The surface this binder covers is almost entirely helical, with nonpolar and aromatic side chains set among polar and charged ones. It belongs to a bacterial addiction module antidote protein, and the binder is a 119-residue nanobody.

Target sequence: MNIKKILKNTGDYKANLFRRIQNPCFSKIYLETAFEEYQKDGDTKPLLLAMRDVAEAQGGIGKLAKKTSINRQHLYDVLANKHNPKLDNWLNILSALGFKIKLERATN

Starting nanobody: EVQLVESGGGVVQPGGSLRLSCAASGSPIDLYIMYWYRQAAGIERELIATIYINGRTHYVDSVKGRFTISRDNSENTMYLQMNSLRAEDTGLYYCAALRFLGSVVSLYWGQGTLVTVSS

Predicted structure:
């Protein structure tokens, strides 16, 4: 049974997900998982889209643009994966979303 | 990413009860829409019950009122309580987990646990 068939049998999952991302504990787990997947495959697109989901749940991209003092259109472009963001953009956005970065040593 | 292991299947008489477990590891089940599917011999897998990320549940008509899907996030385990079992409930029961991360959709299956309802 493939994903398309299962999605047909699933109700409004996007609304369910959006409501859960509004919870701070859930959004932390959600974004941490997106970073873990990035560490496995190197693909920034799913990670940036997950960050966009958290931004939308916190009041939208416009609110994030005001908090970061990043131009709104530039922020949309970054979170739509149109460019790989510079390190300072990553850090600025994460800080504005309410996160800080800690390093965890990899498990042997 | 997530590994799912079903247990609790067995042989039971009509009218009896069983509780199935779906133990998850490698990822918190909070992130997932979770399902129970079943497969009788010679038939395609059919959806039985869904538990959404927010805890809302949905059941197909054939099991509504008899089966209850639930989960315990602290044990990282989903359950199916099956009451008033009938012969037509016999089959291989699978748990499934669906995760969205941005636009990426990932689907994971357990190996199944056998339920036999016979007199």
């Amino acid at each position: 049974m493939n994903i398309k068939k299962i999605l047909k049998n699933t109700g409004d999952y996007k609304a369910n997900l959006f409501r859960r991302i509004q919870n701070p504990c859930f959004s932390k787990i959600y974004l941490e998982t997106a970073f873990e997947e990035y560490q496995k495959d190197g693909d920034t697109k799913p990670l940036l889209l997950a960050m966009r989901d958290v931004a939308e749940a916190q009041g939208g991209i416009g609110k994030l643009a005001k908090k970061t003092s990043i131009n709104r259109q530039h922020l949309y472009d970054v979170l739509a994966n149109k460019h790989n963001p510079k390190l300072d953009n990553w850090l600025n956005i994460l800080s504005a979303l309410g996160f800080k970065i800690k390093l965890e040593r990899a498990t042997n | 990413e997530v590994q799912l292991v079903e247990s609790g299947g067995g042989v039971v008489q009509p009218g009896g009860s069983l509780r199935l477990s779906c133990a998850a590891s490698g990822s918190p089940i909070d992130l997932y829409i979770m399902y129970w599917y079943r497969q009788a011999a010679g038939i395609e897998r059919e959806l039985i019950a869904t538990i959404y990320i927010n805890g809302r549940t949905h059941y197909v008509d054939s099991v509504k009122g008899r089966f209850t899907i639930s989960r315990d996030n602290s044990e990282n385990t989903m359950y199916l309580q099956m009451n008033s079992l009938r012969a037509e409930d016999t089959g291989l029961y699978y748990c499934a987990a669906l995760r969205f991360l941005g636009s990426v959709v990932s689907l994971y299956w357990g190996q199944g646990t056998l339920v036999t309802v016979s007199s």

All structures and binding outcomes here are computed, not measured. Residues are numbered sequentially along each chain, without an antibody scheme. Swaps are always in the binder, and each mutant is compared with its parent, the best design so far.

Does combining Y35S, Y52S and L107R reduce predicted binding? Yes, greatly. In the parent, Y35 of CDR1 hydrogen-bonds to target T10, Y52 of CDR2 lies against target T10, G11 and N16, and L107 of CDR3 covers target I3 and I6. Losing two rings and putting a charge beside isoleucines could each hurt, but the mutant cannot be placed reliably, and no swap is isolated.

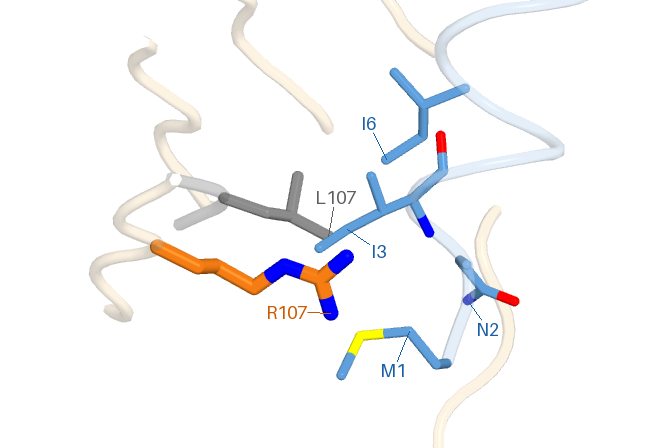
L107R near target I3 and I6, with the old side chain gray, the new one orange and target residues blue. Dashes in these pictures mark polar contacts in a single prediction; the text goes by what most predictions agree on, which may be fewer bonds.

After L31V, N54D and L101P, how well does the nanobody bind? It is predicted to bind far less well. The parent's L31 (CDR1) and L101 (CDR3) both rest on target Y30 and T33, while its N54 (CDR2) hydrogen-bonds to target N16. Replacing both leucines may undo that shared packing, though without a dependable model the blame cannot be divided.

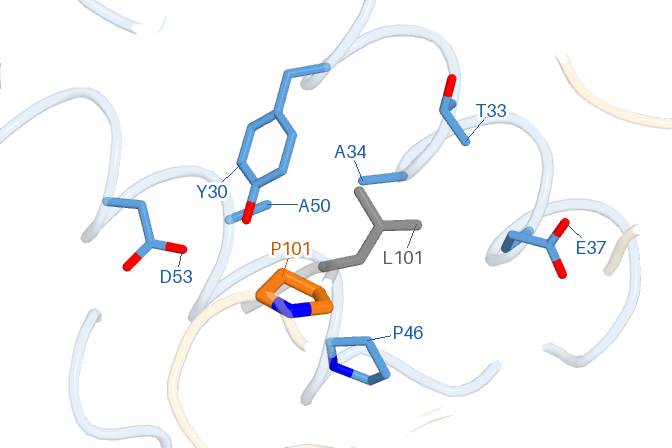
L101P with target Y30, T33, A34 and their neighbours.

True or false: L31R makes the nanobody a weaker binder. True, it is expected to be much weaker. Binder L31 sits in a largely nonpolar patch formed by target F26, I29, Y30 and T33. The mutant has no trustworthy pose, plausibly because a long, charged arginine is costly to bury there.

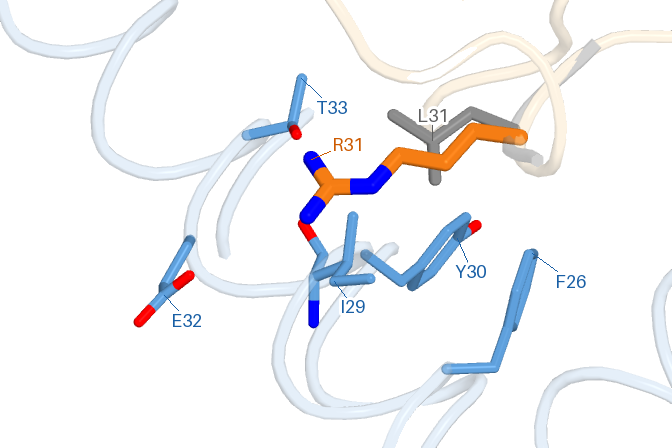
L31R laid onto the parent's pose, near target F26, I29, Y30 and T33.

What does R99T do to binding? It severely impairs predicted binding. R99, in CDR3, leans on target T33 and forms a salt bridge with target E37. Threonine has neither the reach nor the charge for that bridge, which may be why the mutant's placement becomes uncertain.

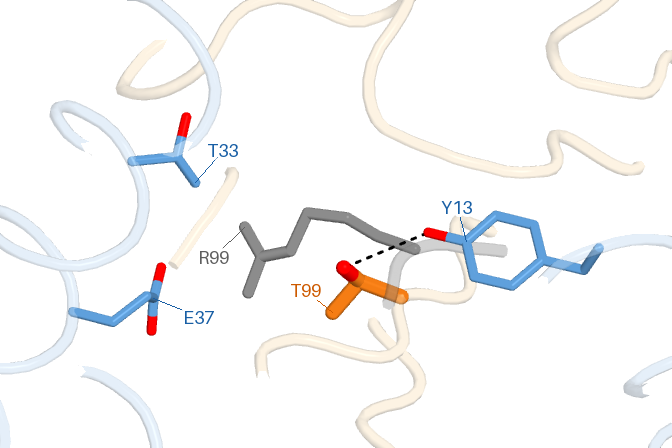
R99T beside target Y13, T33 and E37.

How does L31S alter recognition of the target? Modelled recognition worsens sharply, and no convincing complex emerges. Small, polar serine would leave target F26, I29 and Y30 poorly covered. Alongside L31R, this suggests that losing leucine's nonpolar surface matters whether or not a charge arrives.

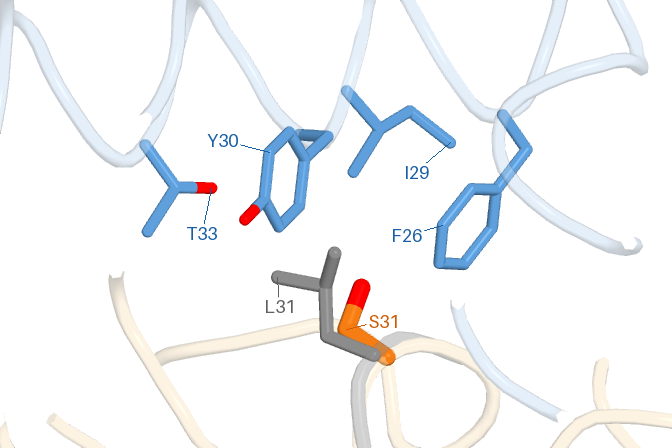
L31S superimposed on the parent's pose, with target F26, I29, Y30 and T33.

Does combining I53T, R56K and L107F reduce predicted binding? No, it increases it, and this mutant becomes the parent. In CDR2, I53 touched target L17, R20 and F26, whereas T53 keeps only the packing against F26. Binder position 56 makes no lasting contact either way. The new F107 covers target I3 and I6 as leucine did, perhaps more fully with its broad ring.

Elsewhere, binder D30 shifts from target F26 to I29, binder Y35 leaves target I6, and binder Y52 moves its hydrogen bond from the backbone of target G11 to that of T10. The gain cannot be assigned to any one swap.

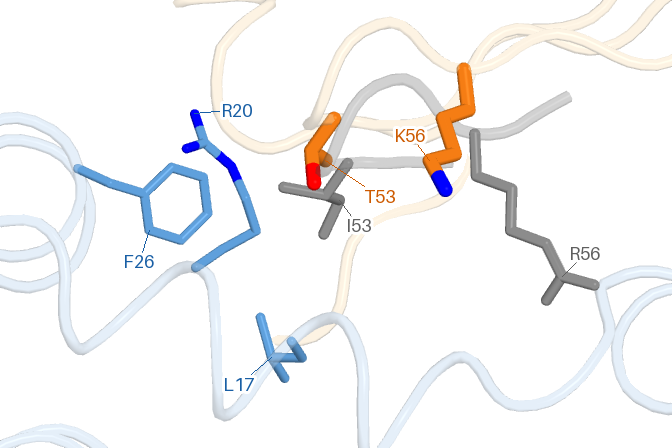
I53T and R56K, with target L17, R20 and F26.

After D30L, T53W and L101V, how well does the nanobody bind? Less well, by prediction. Binder L30 adds target F26 to its contact with I29, and binder W53 spreads beyond target F26 to Y13, N16, L17 and R20. Binder V101, however, gives up target T33 and A34, keeping Y30 and picking up A50. That loss may outweigh the added packing, although the swaps are not separated here.

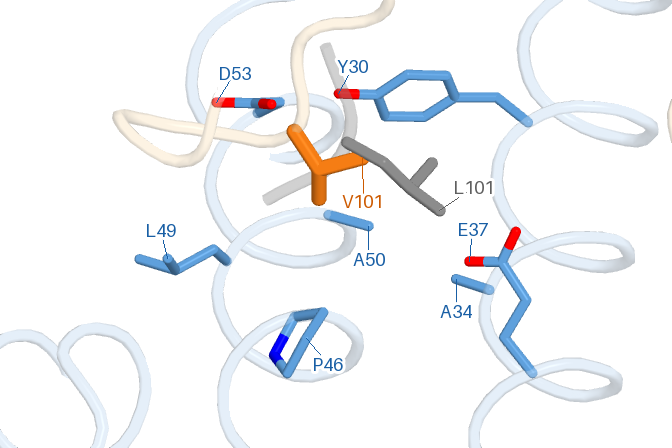
L101V among target residues including Y30, A34 and A50.

True or false: L31G weakens the binder. True, its computed binding is far weaker. Glycine has no side chain to offer target F26, I29, Y30 and T33, and it may also loosen CDR1. As with arginine and serine, no reliable pose is found, consistent with leucine anchoring this loop.

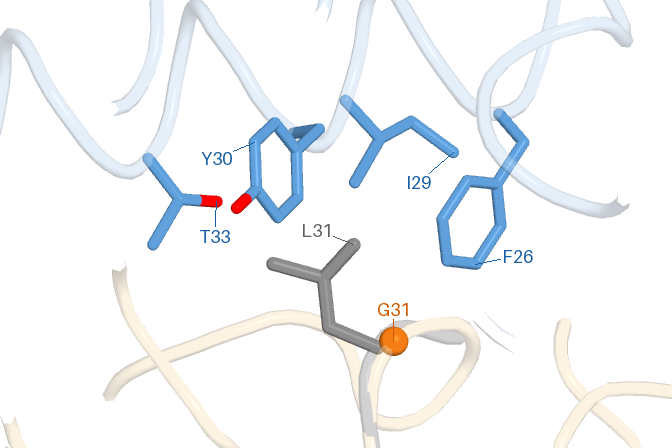
L31G laid onto the parent's pose, beside target F26, I29, Y30 and T33.

What does N54E do to binding? It enhances predicted binding and is carried forward. In this parent, N54 only grazes target R20, no longer making its original hydrogen bond. The new E54 hydrogen-bonds to target N16 and rests against R20, while binder Y52 loses its packing against target T10. Glutamate's extra length probably helps it reach, and its negative charge should suit the nearby arginine.

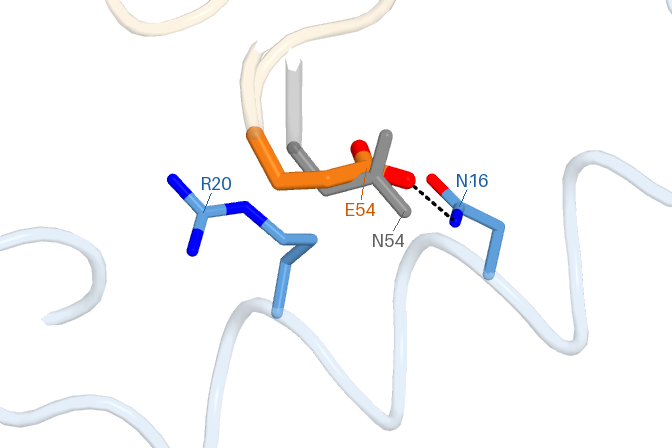
N54E with target N16 and R20.

How does H58K alter recognition of the target? Predicted recognition is essentially unchanged, so the parent keeps H58. Neither histidine nor lysine at this CDR2 position holds a contact with the target, so there seems little to gain or lose.

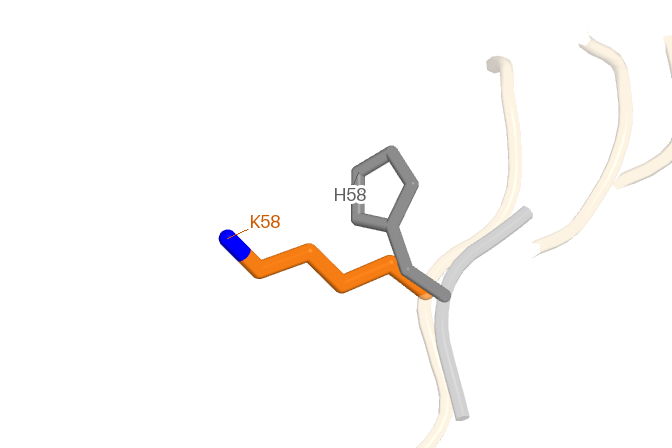
H58K, with no target residue close enough to draw.

Does T57I reduce binding to the target? Yes, computed binding falls. This CDR2 position has no persistent target contact before or after the swap, so the contacts do not explain the result. An effect on the loop's own shape is one possibility.

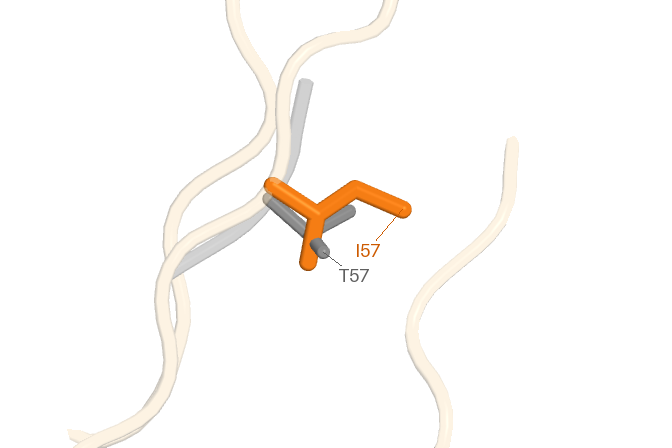
T57I, with no target residue within drawing range.

After L101V alone, how well does the nanobody bind? It is expected to bind much less well. Leucine lies against target Y30, T33 and A34, whereas valine sits at target L49 and A50. The backbone of binder G102 loses its hydrogen bond to target Y30, and binder V104 leaves target P46. Binder Y52 also loses its bond to the backbone of target T10, although binder L47 gains contact with target N9. The shorter, branched side chain appears to reseat CDR3, with effects well beyond its own position.

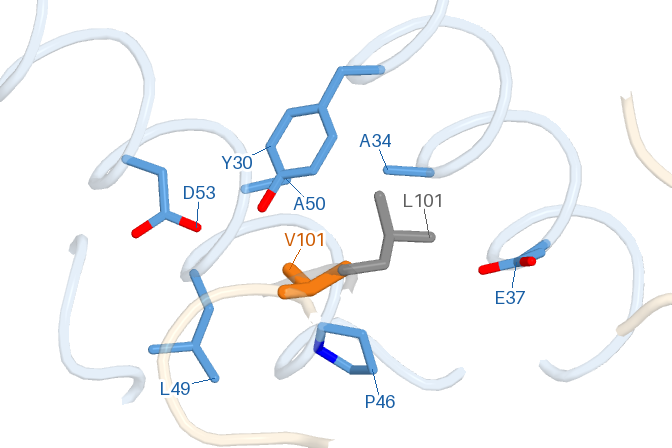
L101V with target Y30, A34, P46, L49, A50 and their neighbours.

True or false: L101P by itself makes a weaker binder. True, predicted binding drops steeply, and the complex cannot be modelled with confidence. Proline probably cannot match leucine's reach toward target Y30, T33 and A34. Its ring also constrains the backbone next to binder G102, which in the parent hydrogen-bonds to target Y30.

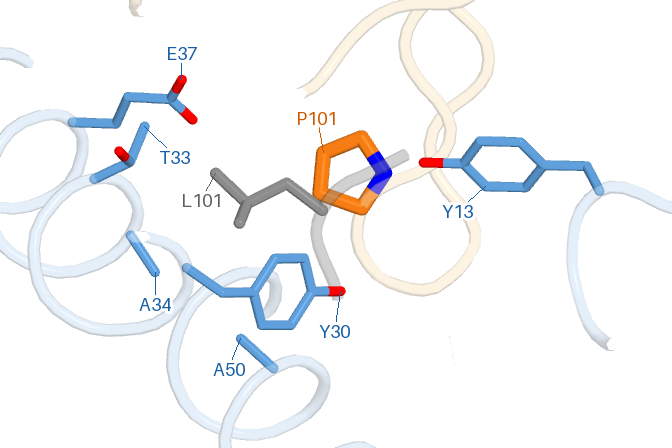
L101P near target Y13, Y30, T33 and A34.

What do D30L, E54D and L101A together do to binding? They greatly impair modelled binding. Binder L30 again adds target F26, but the shorter D54 loses the hydrogen bond to target N16 while staying against R20. Binder A101 merely brushes target Y30, P46, L49, A50 and D53.

Other hydrogen bonds rearrange: binder T53 trades target R20 for N16, and the backbone bond to target Y30 passes from binder G102 to F100. Given the single swaps at 101, alanine is a likely contributor, but its share is unknown.

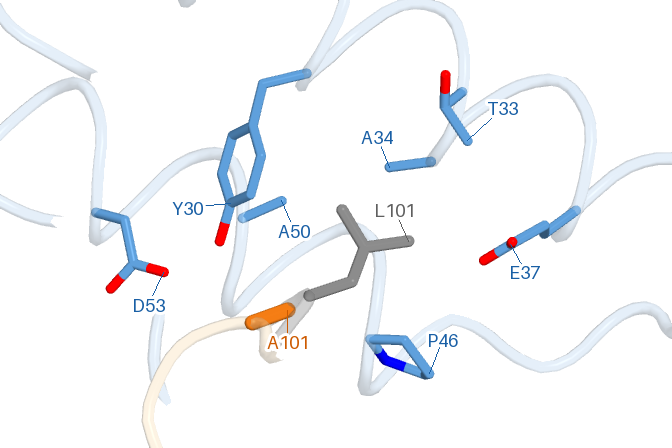
L101A among target Y30, T33, A34, P46, A50 and D53.

How does L101E alter recognition of the target? Predicted recognition becomes far worse, with no credible bound arrangement. Glutamate would bring a negative charge into leucine's site at target Y30, T33 and A34, close to target E37. Lost nonpolar packing, charge burial and repulsion could all contribute.

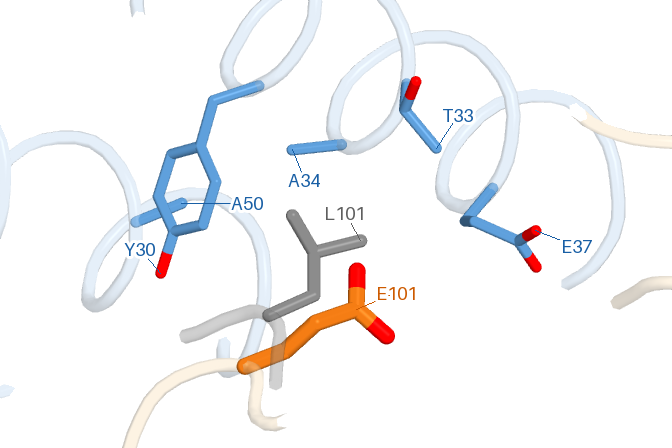
L101E overlaid on the parent's pose, with target Y30, T33, A34 and E37.

Does P28S reduce binding to the target? No, predicted binding increases, and the swap is kept. In CDR1, P28 touches target I29, while serine makes no stable contact, so the contacts do not account for the gain. Removing proline's constraint might let the loop settle more comfortably.

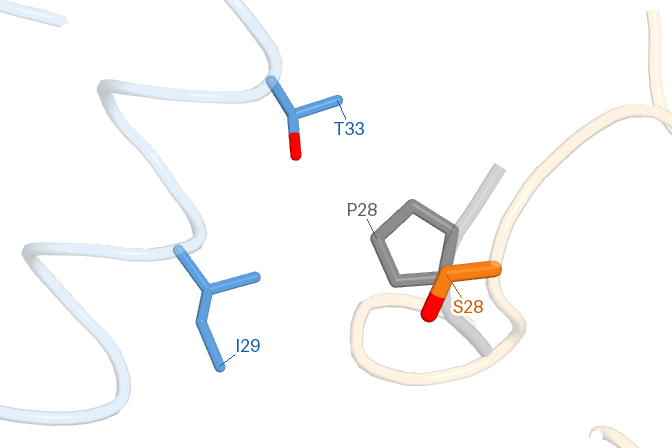
P28S near target I29 and T33.

The best design overall carries P28S, I53T, N54E, R56K and L107F. It is predicted to bind far better than the starting nanobody, and its interface is modelled with confidence.

Final sequence: EVQLVESGGGVVQPGGSLRLSCAASGSSIDLYIMYWYRQAAGIERELIATIYTEGKTHYVDSVKGRFTISRDNSENTMYLQMNSLRAEDTGLYYCAALRFLGSVVSFYWGQGTLVTVSS

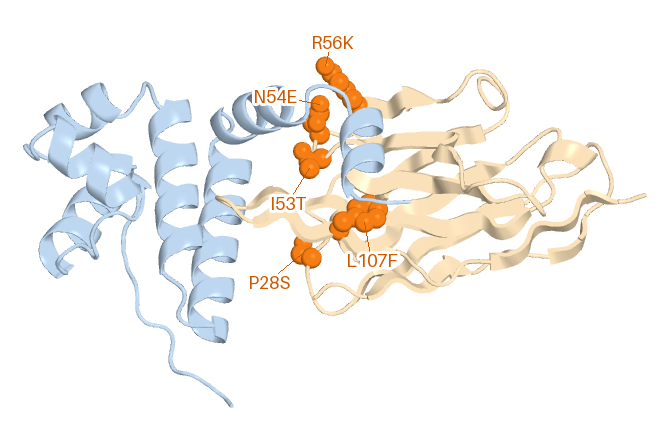
The whole final complex, with the target pale blue, the binder pale orange and side chains that differ from the start as orange spheres.

Against this target, the predictions favor leucine at binder positions 31 and 101, together covering target F26, I29, Y30, T33 and A34, and arginine at 99 to pair with target E37. They also favor glutamate at binder position 54, reaching target N16 and R20, and serine over proline at 28. Tyrosines at binder positions 35 and 52 near target T10, threonine at 53, and phenylalanine at 107 over target I3 and I6 belong to the best design, though their support comes only from combined swaps.

The predictions disfavor smaller or charged replacements for either leucine, proline at 101, threonine at 99 and isoleucine at 57. Extra nonpolar contacts elsewhere do not rescue the mutants that lose binder L101, so the favored course is to preserve both leucines and the salt bridge while refining the positions around them.